Mutating a nanobody against ClpS

Target, the bacterial Clp protease adapter protein ClpS: MSKQKELFANEEIAEAEKTKLQPPPMYKVVLNNDDYTPMEFVVEVLQKFFGMDLDKATQVMLSVHYSGKGVCGTFTAEIAETKVVQVNTYARNNEHPLLCTMEKA

Starting nanobody: QLQLVESGGGLVQAGGSLRLSCTASGSTYLMGWFRQGPGKEREFVASIDVGSGSTYYADSVKGRFTISRDNAKNTLYLQMNSLKSEDTAVYYCAADRDAGRMGSEVHWGKGTRVTVSS

Modelled complex:
């Protein structure tokens, strides 16, 4: 009886620790290239919404320009969705076609 | 049609140095280097604004690589020092003829192979 209770408690603790150790699904937030958005606007977006300094924001902007895509960061689904909405709303309010998307990491 | 011709790739031991060159056939606004390692996506290495001379580097190469340009020869250089095995890649020269917009016309060279042996 007490040995069985101890085994169940240990199993429950181990399963809880296993659950806590499994990371949530993570998502990349991505800027996509276009023909019209000013380079300085992309730098501004990266600084404003992703906390990048000028040097890092410029690196990511150049990756978008030259390679078609740039990764802004990796987040949980809810945070990534928020970032995507914030960036796209900001871009449209400033009359730019810049497109932010998210994809599983 | 803008032409970009890279040279200077080769085999080098870790800790060694190489200098890459890229000659452009016409005027450019931005120039830079990208690289693609085995099984990897192409990644940014360094760029230079031709007018201002401002330079930008990927974090992985800062302090080891230096981008520069000889305006008279219309030639871009990448000095690569303290090379590591992870620097093994095909290095591509890229150039942009237009200013200020994300989708401005971009031209690519054919690439030059750099192999860093341990």
């Amino acid at each position: 009886m007490s040995k069985q209770k101890e085994l169940f408690a240990n199993e429950e603790i181990a399963e809880a620790e296993k659950t806590k150790l499994q990371p949530p699904p993570m998502y990349k937030v991505v800027l996509n290239n276009d023909d019209y958005t000013p380079m300085e606007f992309v730098v501004e977006v990266l600084q404003k919404f992703f906390g990048m300094d000028l040097d890092k924001a410029t690196q990511v902007m150049l990756s978008v320009h030259y390679s078609g895509k740039g990764v802004c960061g990796t987040f949980t689904a809810e945070i990534a969705e928020t970032k995507v909405v914030q960036v796209n709303t900001y871009a449209r309010n400033n009359e730019h076609p810049l497109l932010c998307t998210m994809e599983k990491a | 049609q803008l032409q970009l011709v890279e040279s200077g790739g080769g085999l080098v031991q870790a800790g060694g140095s190489l200098r890459l060159s890229c000659t452009a056939s016409g005027s450019t606004y931005l120039m830079g280097w990208f690289r693609q390692g085995p099984g990897k996506e192409r990644e940014f290495v360094a760029s230079i604004d031709v007018g201002s001379g401002s330079t930008y580097y990927a974090d992985s190469v800062k302090g080891r690589f230096t981008i520069s340009r000889d305006n008279a020869k219309n030639t871009l250089y990448l000095q690569m020092n303290s090379l590591k095995s992870e620097d093994t890649a095909v290095y591509y020269c890229a150039a942009d003829r237009d200013a200020g917009r994300m989708g401005s016309e971009v031209h690519w060279g054919k690439g030059t192979r750099v192999t860093v042996s341990s």

The site on ClpS comprises a loop from Asn33 to Pro38, the helical residues Met39 and Val42, and a helical stretch from Asp55 to Ser67. At the start, binder Met102 sits among target Thr37, Met39, Val42, Met61, Val64 and His65. Binder Phe34, Ala94, Val106 and Trp108 gather around target Tyr66, and binder Lys62 forms a salt bridge with target Asp55.

Both chains are numbered sequentially, without an antibody scheme. All structures and outcomes are computed, and none has been checked by experiment. Each design is made from and compared with the reference, the best design so far.

Design 1 carries M31E, G51P and M102L, and predicted binding is essentially unchanged. Leu102 keeps most of methionine's packing and the backbone hydrogen bond to target Thr37. Binder position 31 only grazes target Tyr66, and position 51 has no lasting contact. The starting nanobody remains the reference.

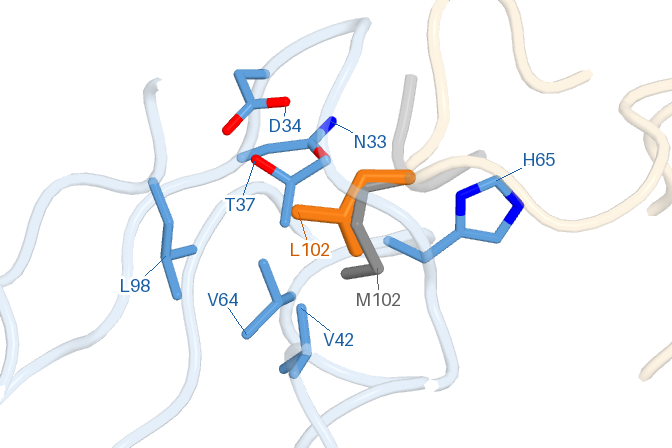
M102L near target Thr37, Val42 and Val64, with the old side chain gray, the new one orange and target residues blue. In every panel, a dashed line is a polar contact in that particular model; the text counts only contacts that most of the models share.

Design 2, with L30Y, D96A and M102I, ranks far worse. In the reference, binder Leu30 rests on target Met39 and binder Asp96 hydrogen-bonds to target His65, a bond alanine's side chain cannot make. The variant cannot be placed reliably, so the cause is unresolved.

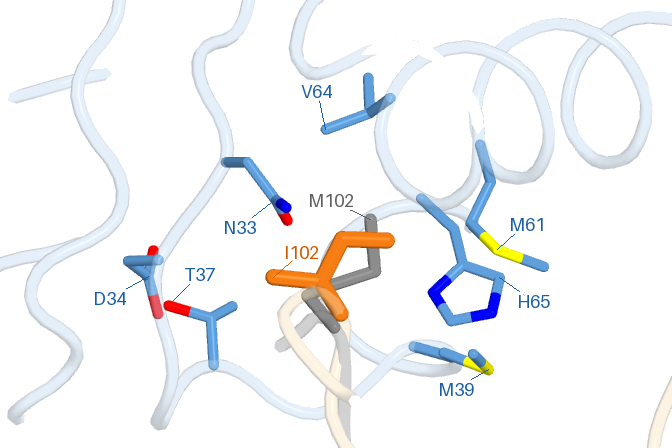
M102I among target Thr37, Met39, Met61 and Val64.

In design 3, A94L, M102I and G103N sharply decrease predicted affinity. No dependable complex emerges. Binder Ala94 lay against target Tyr66 and binder Gly103 shared a backbone bond with target Asp34, so larger residues may crowd these spots.

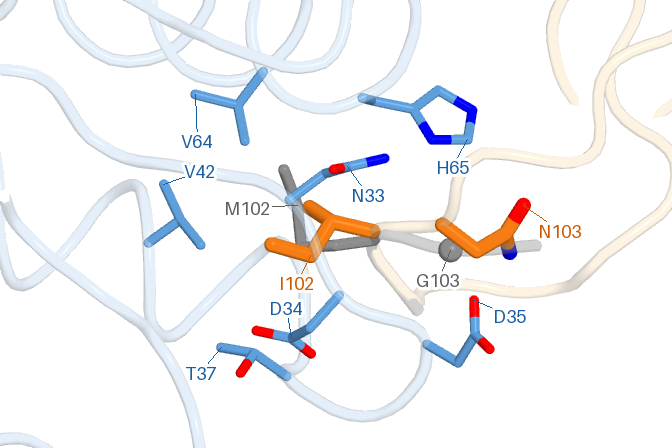
M102I and G103N beside target Asn33, Asp34, Asp35 and His65.

Design 4 has M102I alone and comes out ahead in the prediction. Isoleucine occupies the same pocket, packs against target Asn33 and Asp34, and adds a backbone bond to Asp35, although binder Gly103 loses its bond to Asp34. Branching near the backbone may hold the binder loop in a shape that suits the target loop. The setbacks in designs 2 and 3 therefore seem to involve their other mutations. This becomes the reference.

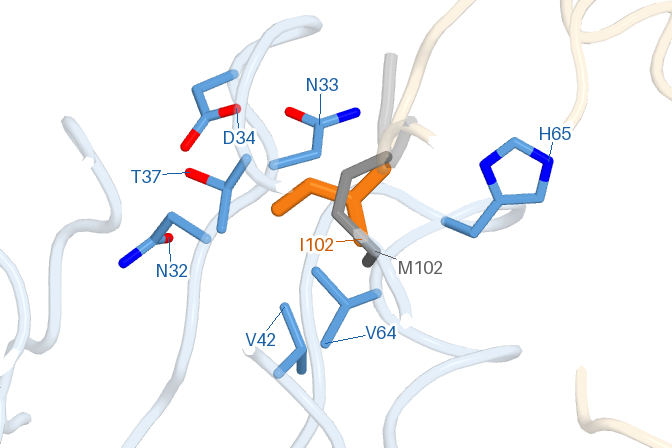
M102I with target Asn33, Asp34, Thr37 and Val42.

Design 5 pairs D96Q with G100I and is predicted to destabilize the complex greatly. Its binding geometry is uncertain. The mutations may disturb the hydrogen bond from binder Asp96 to target His65, the backbone bond from binder Gly100 to target Met39, or both.

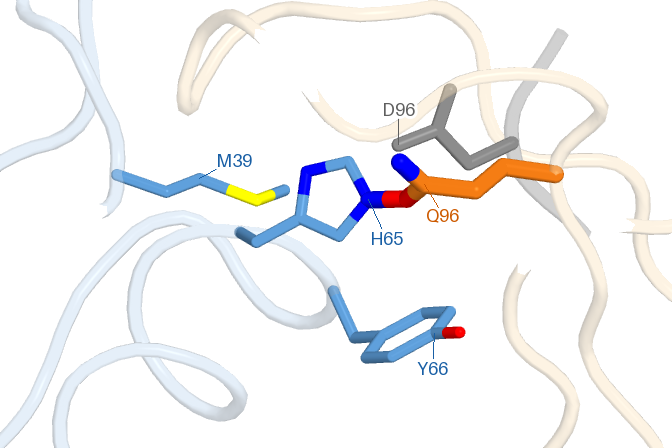
D96Q near target Met39, His65 and Tyr66.

Design 6, G100A, ranks worse. Alanine retains the backbone bond to target Met39, but binder Arg101 loses its bond to target His65 while binder Gly103 gains one to target Asn33. Even a methyl group appears to shift this loop.

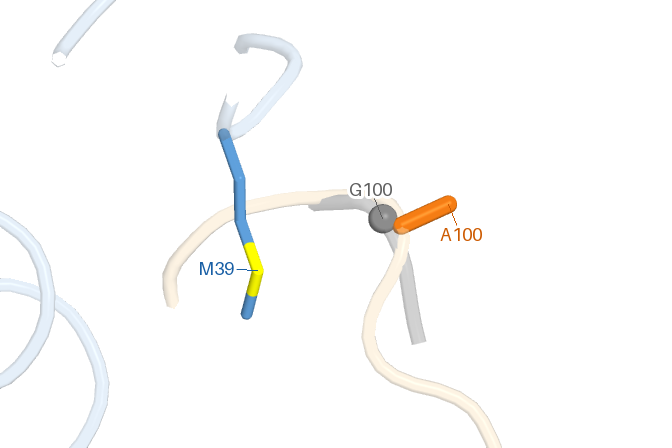
G100A beside target Met39.

With L30N, D96R and I102V in design 7, predicted binding is greatly reduced. There is no trustworthy structure to inspect. Asparagine is a polar replacement beside target Met39, arginine reverses the charge beside target His65, and valine offers the pocket less bulk; any of these could matter.

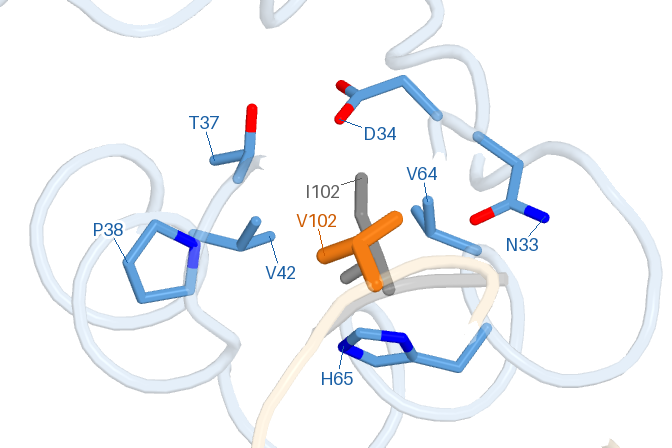
I102V among target Thr37, Val42, Val64 and His65.

Design 8 combines L30F, I102H and S104R and falls far behind in the prediction. It finds no convincing position on ClpS. Histidine may be too polar for the pocket, and arginine too large where binder Ser104 bonded through its backbone to target Asp35, but the effects cannot be separated.

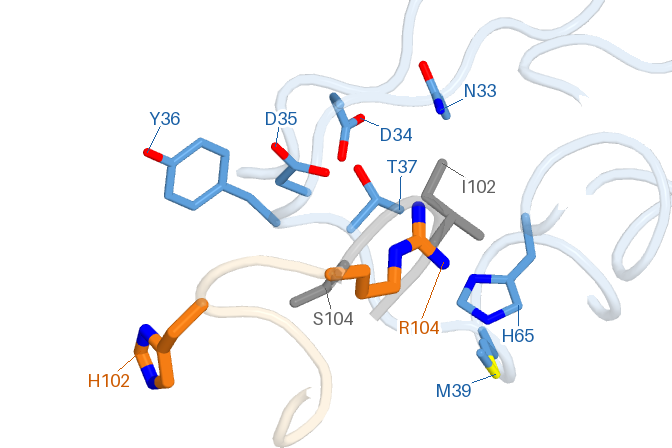
I102H and S104R laid onto the earlier design's pose, near target Asp34, Asp35 and Thr37.

Design 9 introduces Y29R and R101G, and predicted affinity increases greatly. Binder Arg29 reaches target Met39, where tyrosine had no consistent contact. Gly101 gives up arginine's contacts with target Tyr36, Thr37 and Pro38 and bonds to the Asp35 backbone. Binder Ile102 gains a backbone bond with target Asp34, while binder Gly100 loses its bond to Met39. Glycine may let the two loops pair more closely, though neither mutation is tested alone. Both enter the reference.

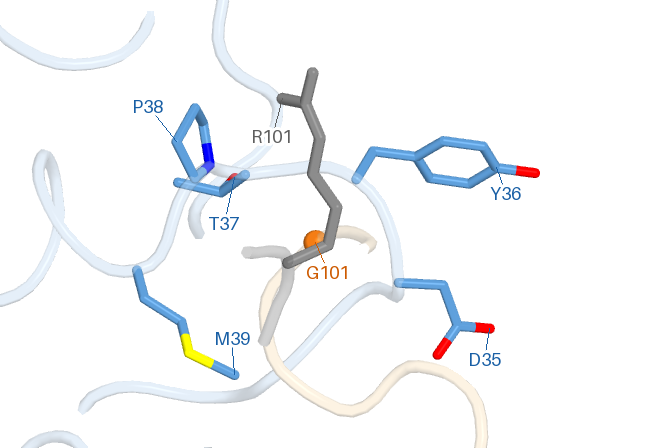
R101G along target Asp35, Tyr36, Thr37 and Pro38.

Design 10, with L30F and G51R, ranks far worse. Binder Phe30 extends from target Met39 to Met61 and Leu62 but lacks leucine's backbone bond to Tyr66. Binder Arg29 trades Met39 for a salt bridge with target Glu40, and binder Gly101 loses its bond to target Asp35. Arg51 makes no stable contact with ClpS.

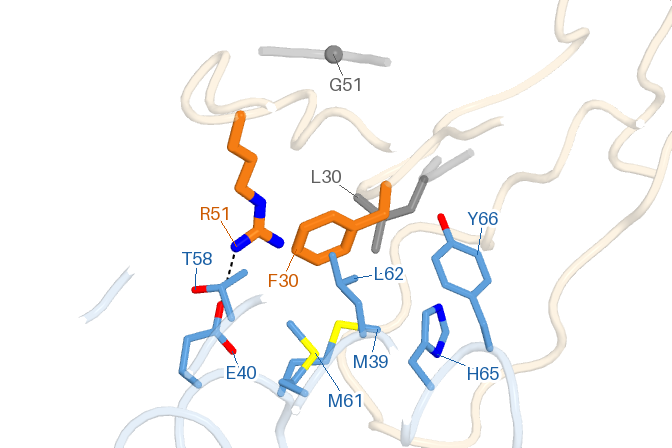
L30F and G51R, with target Met39, Glu40, Leu62 and Tyr66.

Design 11 carries only L30F, and predicted binding is again greatly reduced. The contacts change just as in design 10, so phenylalanine is enough to produce the loss in this background, perhaps by displacing the neighboring loops.

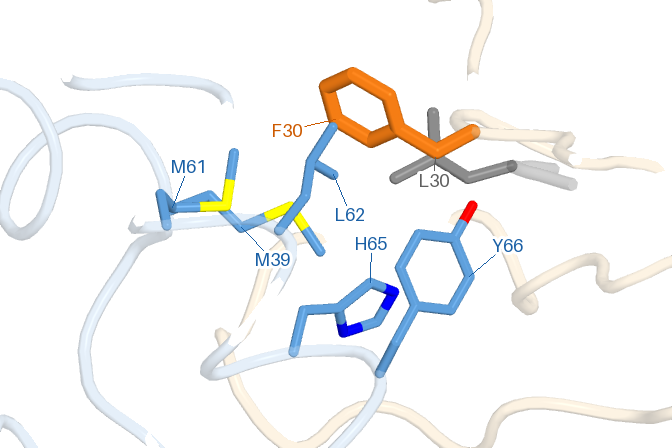
L30F near target Met39, Met61, Leu62 and Tyr66.

R29D, L30Y and G103S in design 12 are predicted to destabilize the complex severely. The modelled placement is unreliable. Binder positions 29 and 30 both touched target Met39, and binder Gly103 bonded through its backbone to target His65, so several contacts are at risk together.

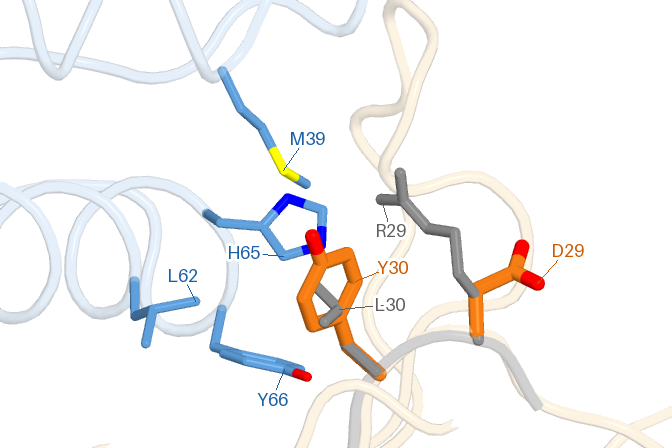
L30Y and R29D overlaid on the earlier design's pose, near target Met39 and Tyr66.

Design 13, Y56H, comes out far behind in the prediction. Histidine keeps the contact with target Thr58 and gains a hydrogen bond to Asp55, but leaves Leu62. Backbone bonds from binder positions 101 and 102 to target Asp34 and Asp35 also disappear. The larger tyrosine ring may help seat the whole nanobody.

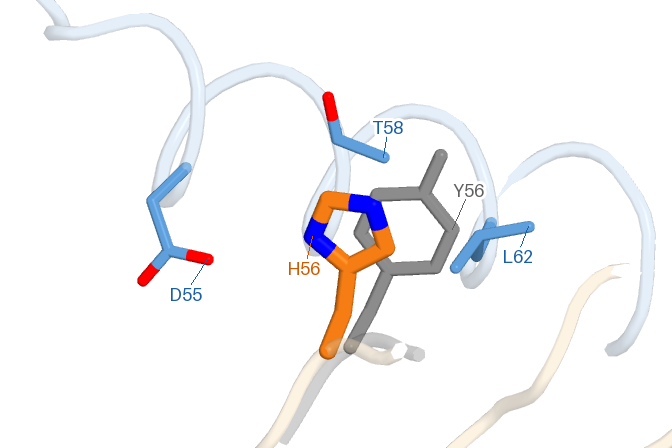
Y56H beside target Asp55, Thr58 and Leu62.

Design 14 combines L30F, G51R and E105D, and predicted binding is improved. Here binder Phe30 lies against target Met39, Leu62 and Tyr66 and keeps the backbone bond to Tyr66, while binder Asp96 gains one to the same residue. Only E105D separates this from design 10, so it makes the difference in this background. Neither Glu105 nor Asp105 holds a contact with ClpS, which suggests an indirect effect on loop shape. All three mutations pass into the reference.

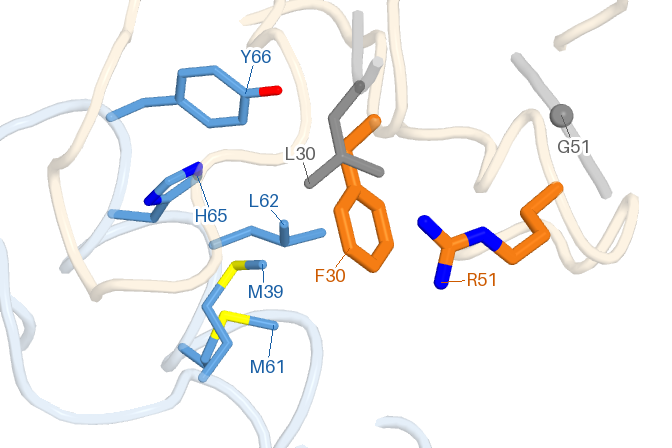
L30F and G51R, with target Met39, Leu62, His65 and Tyr66.

In design 15, G101R and I102L cause a large decrease in predicted affinity. Binder Arg101 returns to target Tyr36, while Leu102 loses the backbone bonds to target Asp34 and Asp35. The salt bridge from binder Lys62 to target Asp55 also breaks. Poorer loop pairing is a plausible cause, and either mutation could contribute.

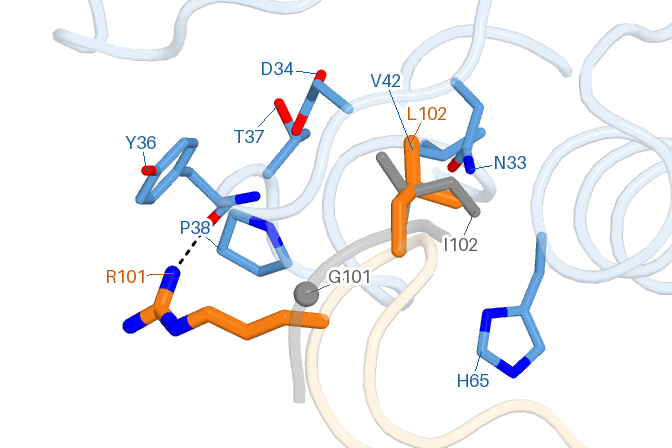
I102L and G101R near target Asp34, Tyr36, Thr37 and Val42.

Design 16, the reversion I102M, ranks far worse. Methionine still fills the pocket but loses target Asn33 and the backbone bonds to Asp34 and Asp35. Binder Asp96 and Trp108 lose hydrogen bonds to target His65 and Tyr66, respectively. As in design 4, shape seems to matter beyond hydrophobicity.

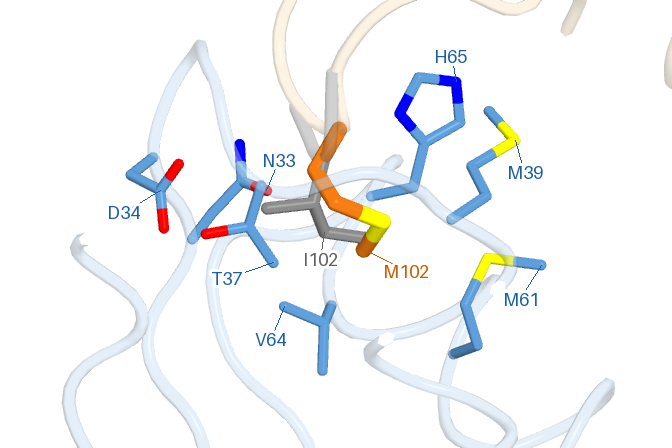
I102M among target Asn33, Asp34, Met39 and Met61.

Predicted binding is reduced in design 17, which carries A95M, G101Q and S104T. Binder Gln101 leans on target Tyr36 and Thr37, Thr104 bonds to target Asp35 without serine's packing, and binder Ile102 loses its backbone bond to target Asp34. Binder position 95 hardly meets the target either way, so the loop mutations are the likelier cause.

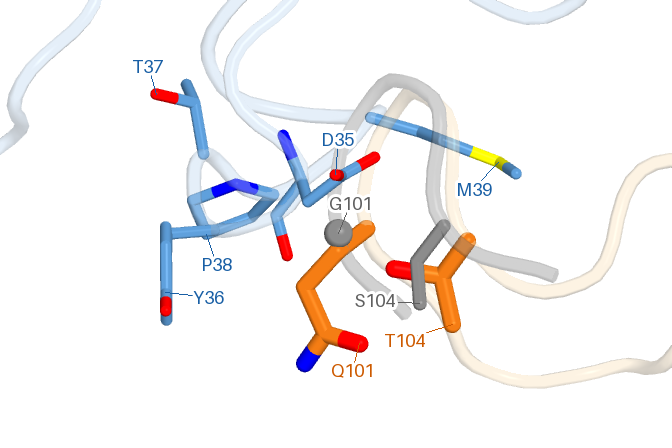
G101Q and S104T along target Asp35, Tyr36 and Thr37.

Design 18, Y56K, is predicted to destabilize the complex strongly. Tyrosine lay against target Asp55 and Thr58. Lysine could in principle pair with the aspartate, yet no well-defined complex results, which again suggests that the broad ring matters.

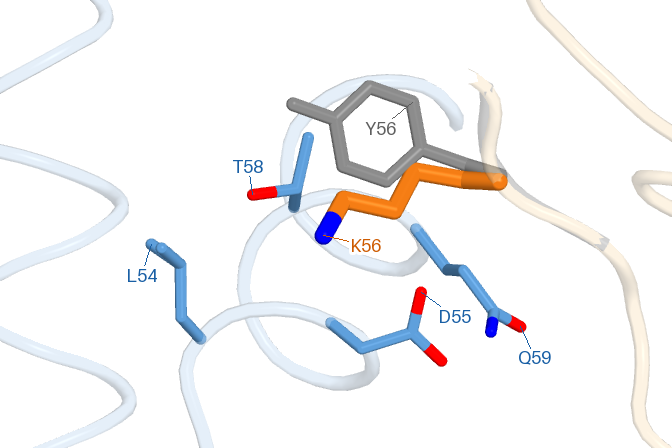
Y56K placed on the earlier design's pose, beside target Asp55, Thr58 and Gln59.

Design 19, with A95V, D96T and G101N, comes out far behind in the prediction. Binder Thr96 keeps the hydrogen bond to target His65, but it and binder Phe30 lose their backbone bonds to Tyr66, which Val95 only brushes. Binder Asn101 settles against target Tyr36 and Thr37, and binder Ile102 loses its bonds to Asp34 and Asp35. This echoes designs 15 and 17, though no mutation is isolated.

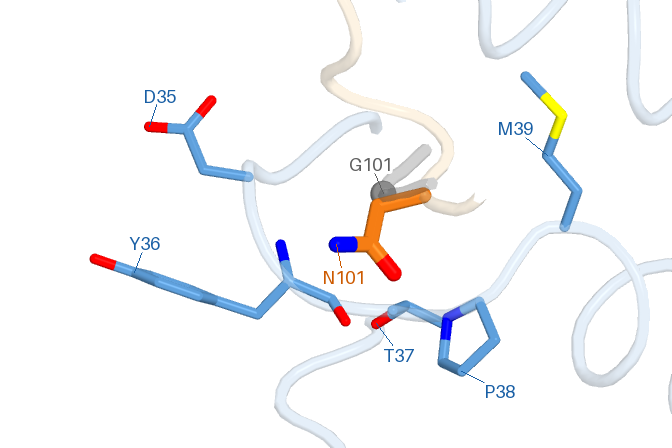
G101N along target Asp35, Tyr36, Thr37 and Pro38.

Design 14 is the best overall. It carries Y29R, L30F, G51R, R101G, M102I and E105D, ranks far better than the start, and has a confidently predicted interface.

Final sequence: QLQLVESGGGLVQAGGSLRLSCTASGSTRFMGWFRQGPGKEREFVASIDVRSGSTYYADSVKGRFTISRDNAKNTLYLQMNSLKSEDTAVYYCAADRDAGGIGSDVHWGKGTRVTVSS

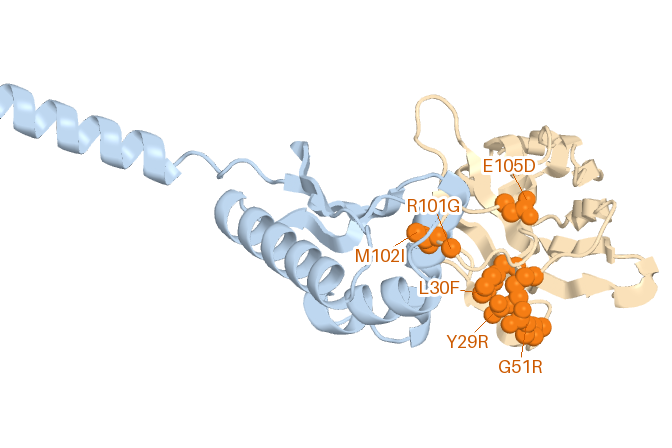
The final complex, with ClpS pale blue, the nanobody pale orange and side chains that differ from the start as orange spheres.

The predictions favor a binder that puts isoleucine at position 102 into the pocket lined by target Val42, Met61 and Val64, while pairing its backbone with target Asp34, Asp35 and Thr37. They favor small neighbors, with glycine at binder positions 100, 101 and 103 and serine at 104, although only position 100 is tested alone.

Along the target helix, the favored design keeps binder Asp96 on His65 and surrounds Tyr66 with binder Phe34, Ala94, Val106 and Trp108. Binder Phe44 covers target Gln59 and Leu62, binder Tyr56 covers target Thr58, and binder Lys62 pairs with target Asp55. Binder position 30 suits a hydrophobic residue that meets target Met39 and preserves the backbone bond to Tyr66: leucine, or phenylalanine in the design that also has Arg51 and Asp105.

The predictions argue against histidine or lysine at binder position 56, methionine in place of Ile102, and added bulk around that residue. New side-chain contacts with the target loop generally fail to compensate when backbone pairing is lost.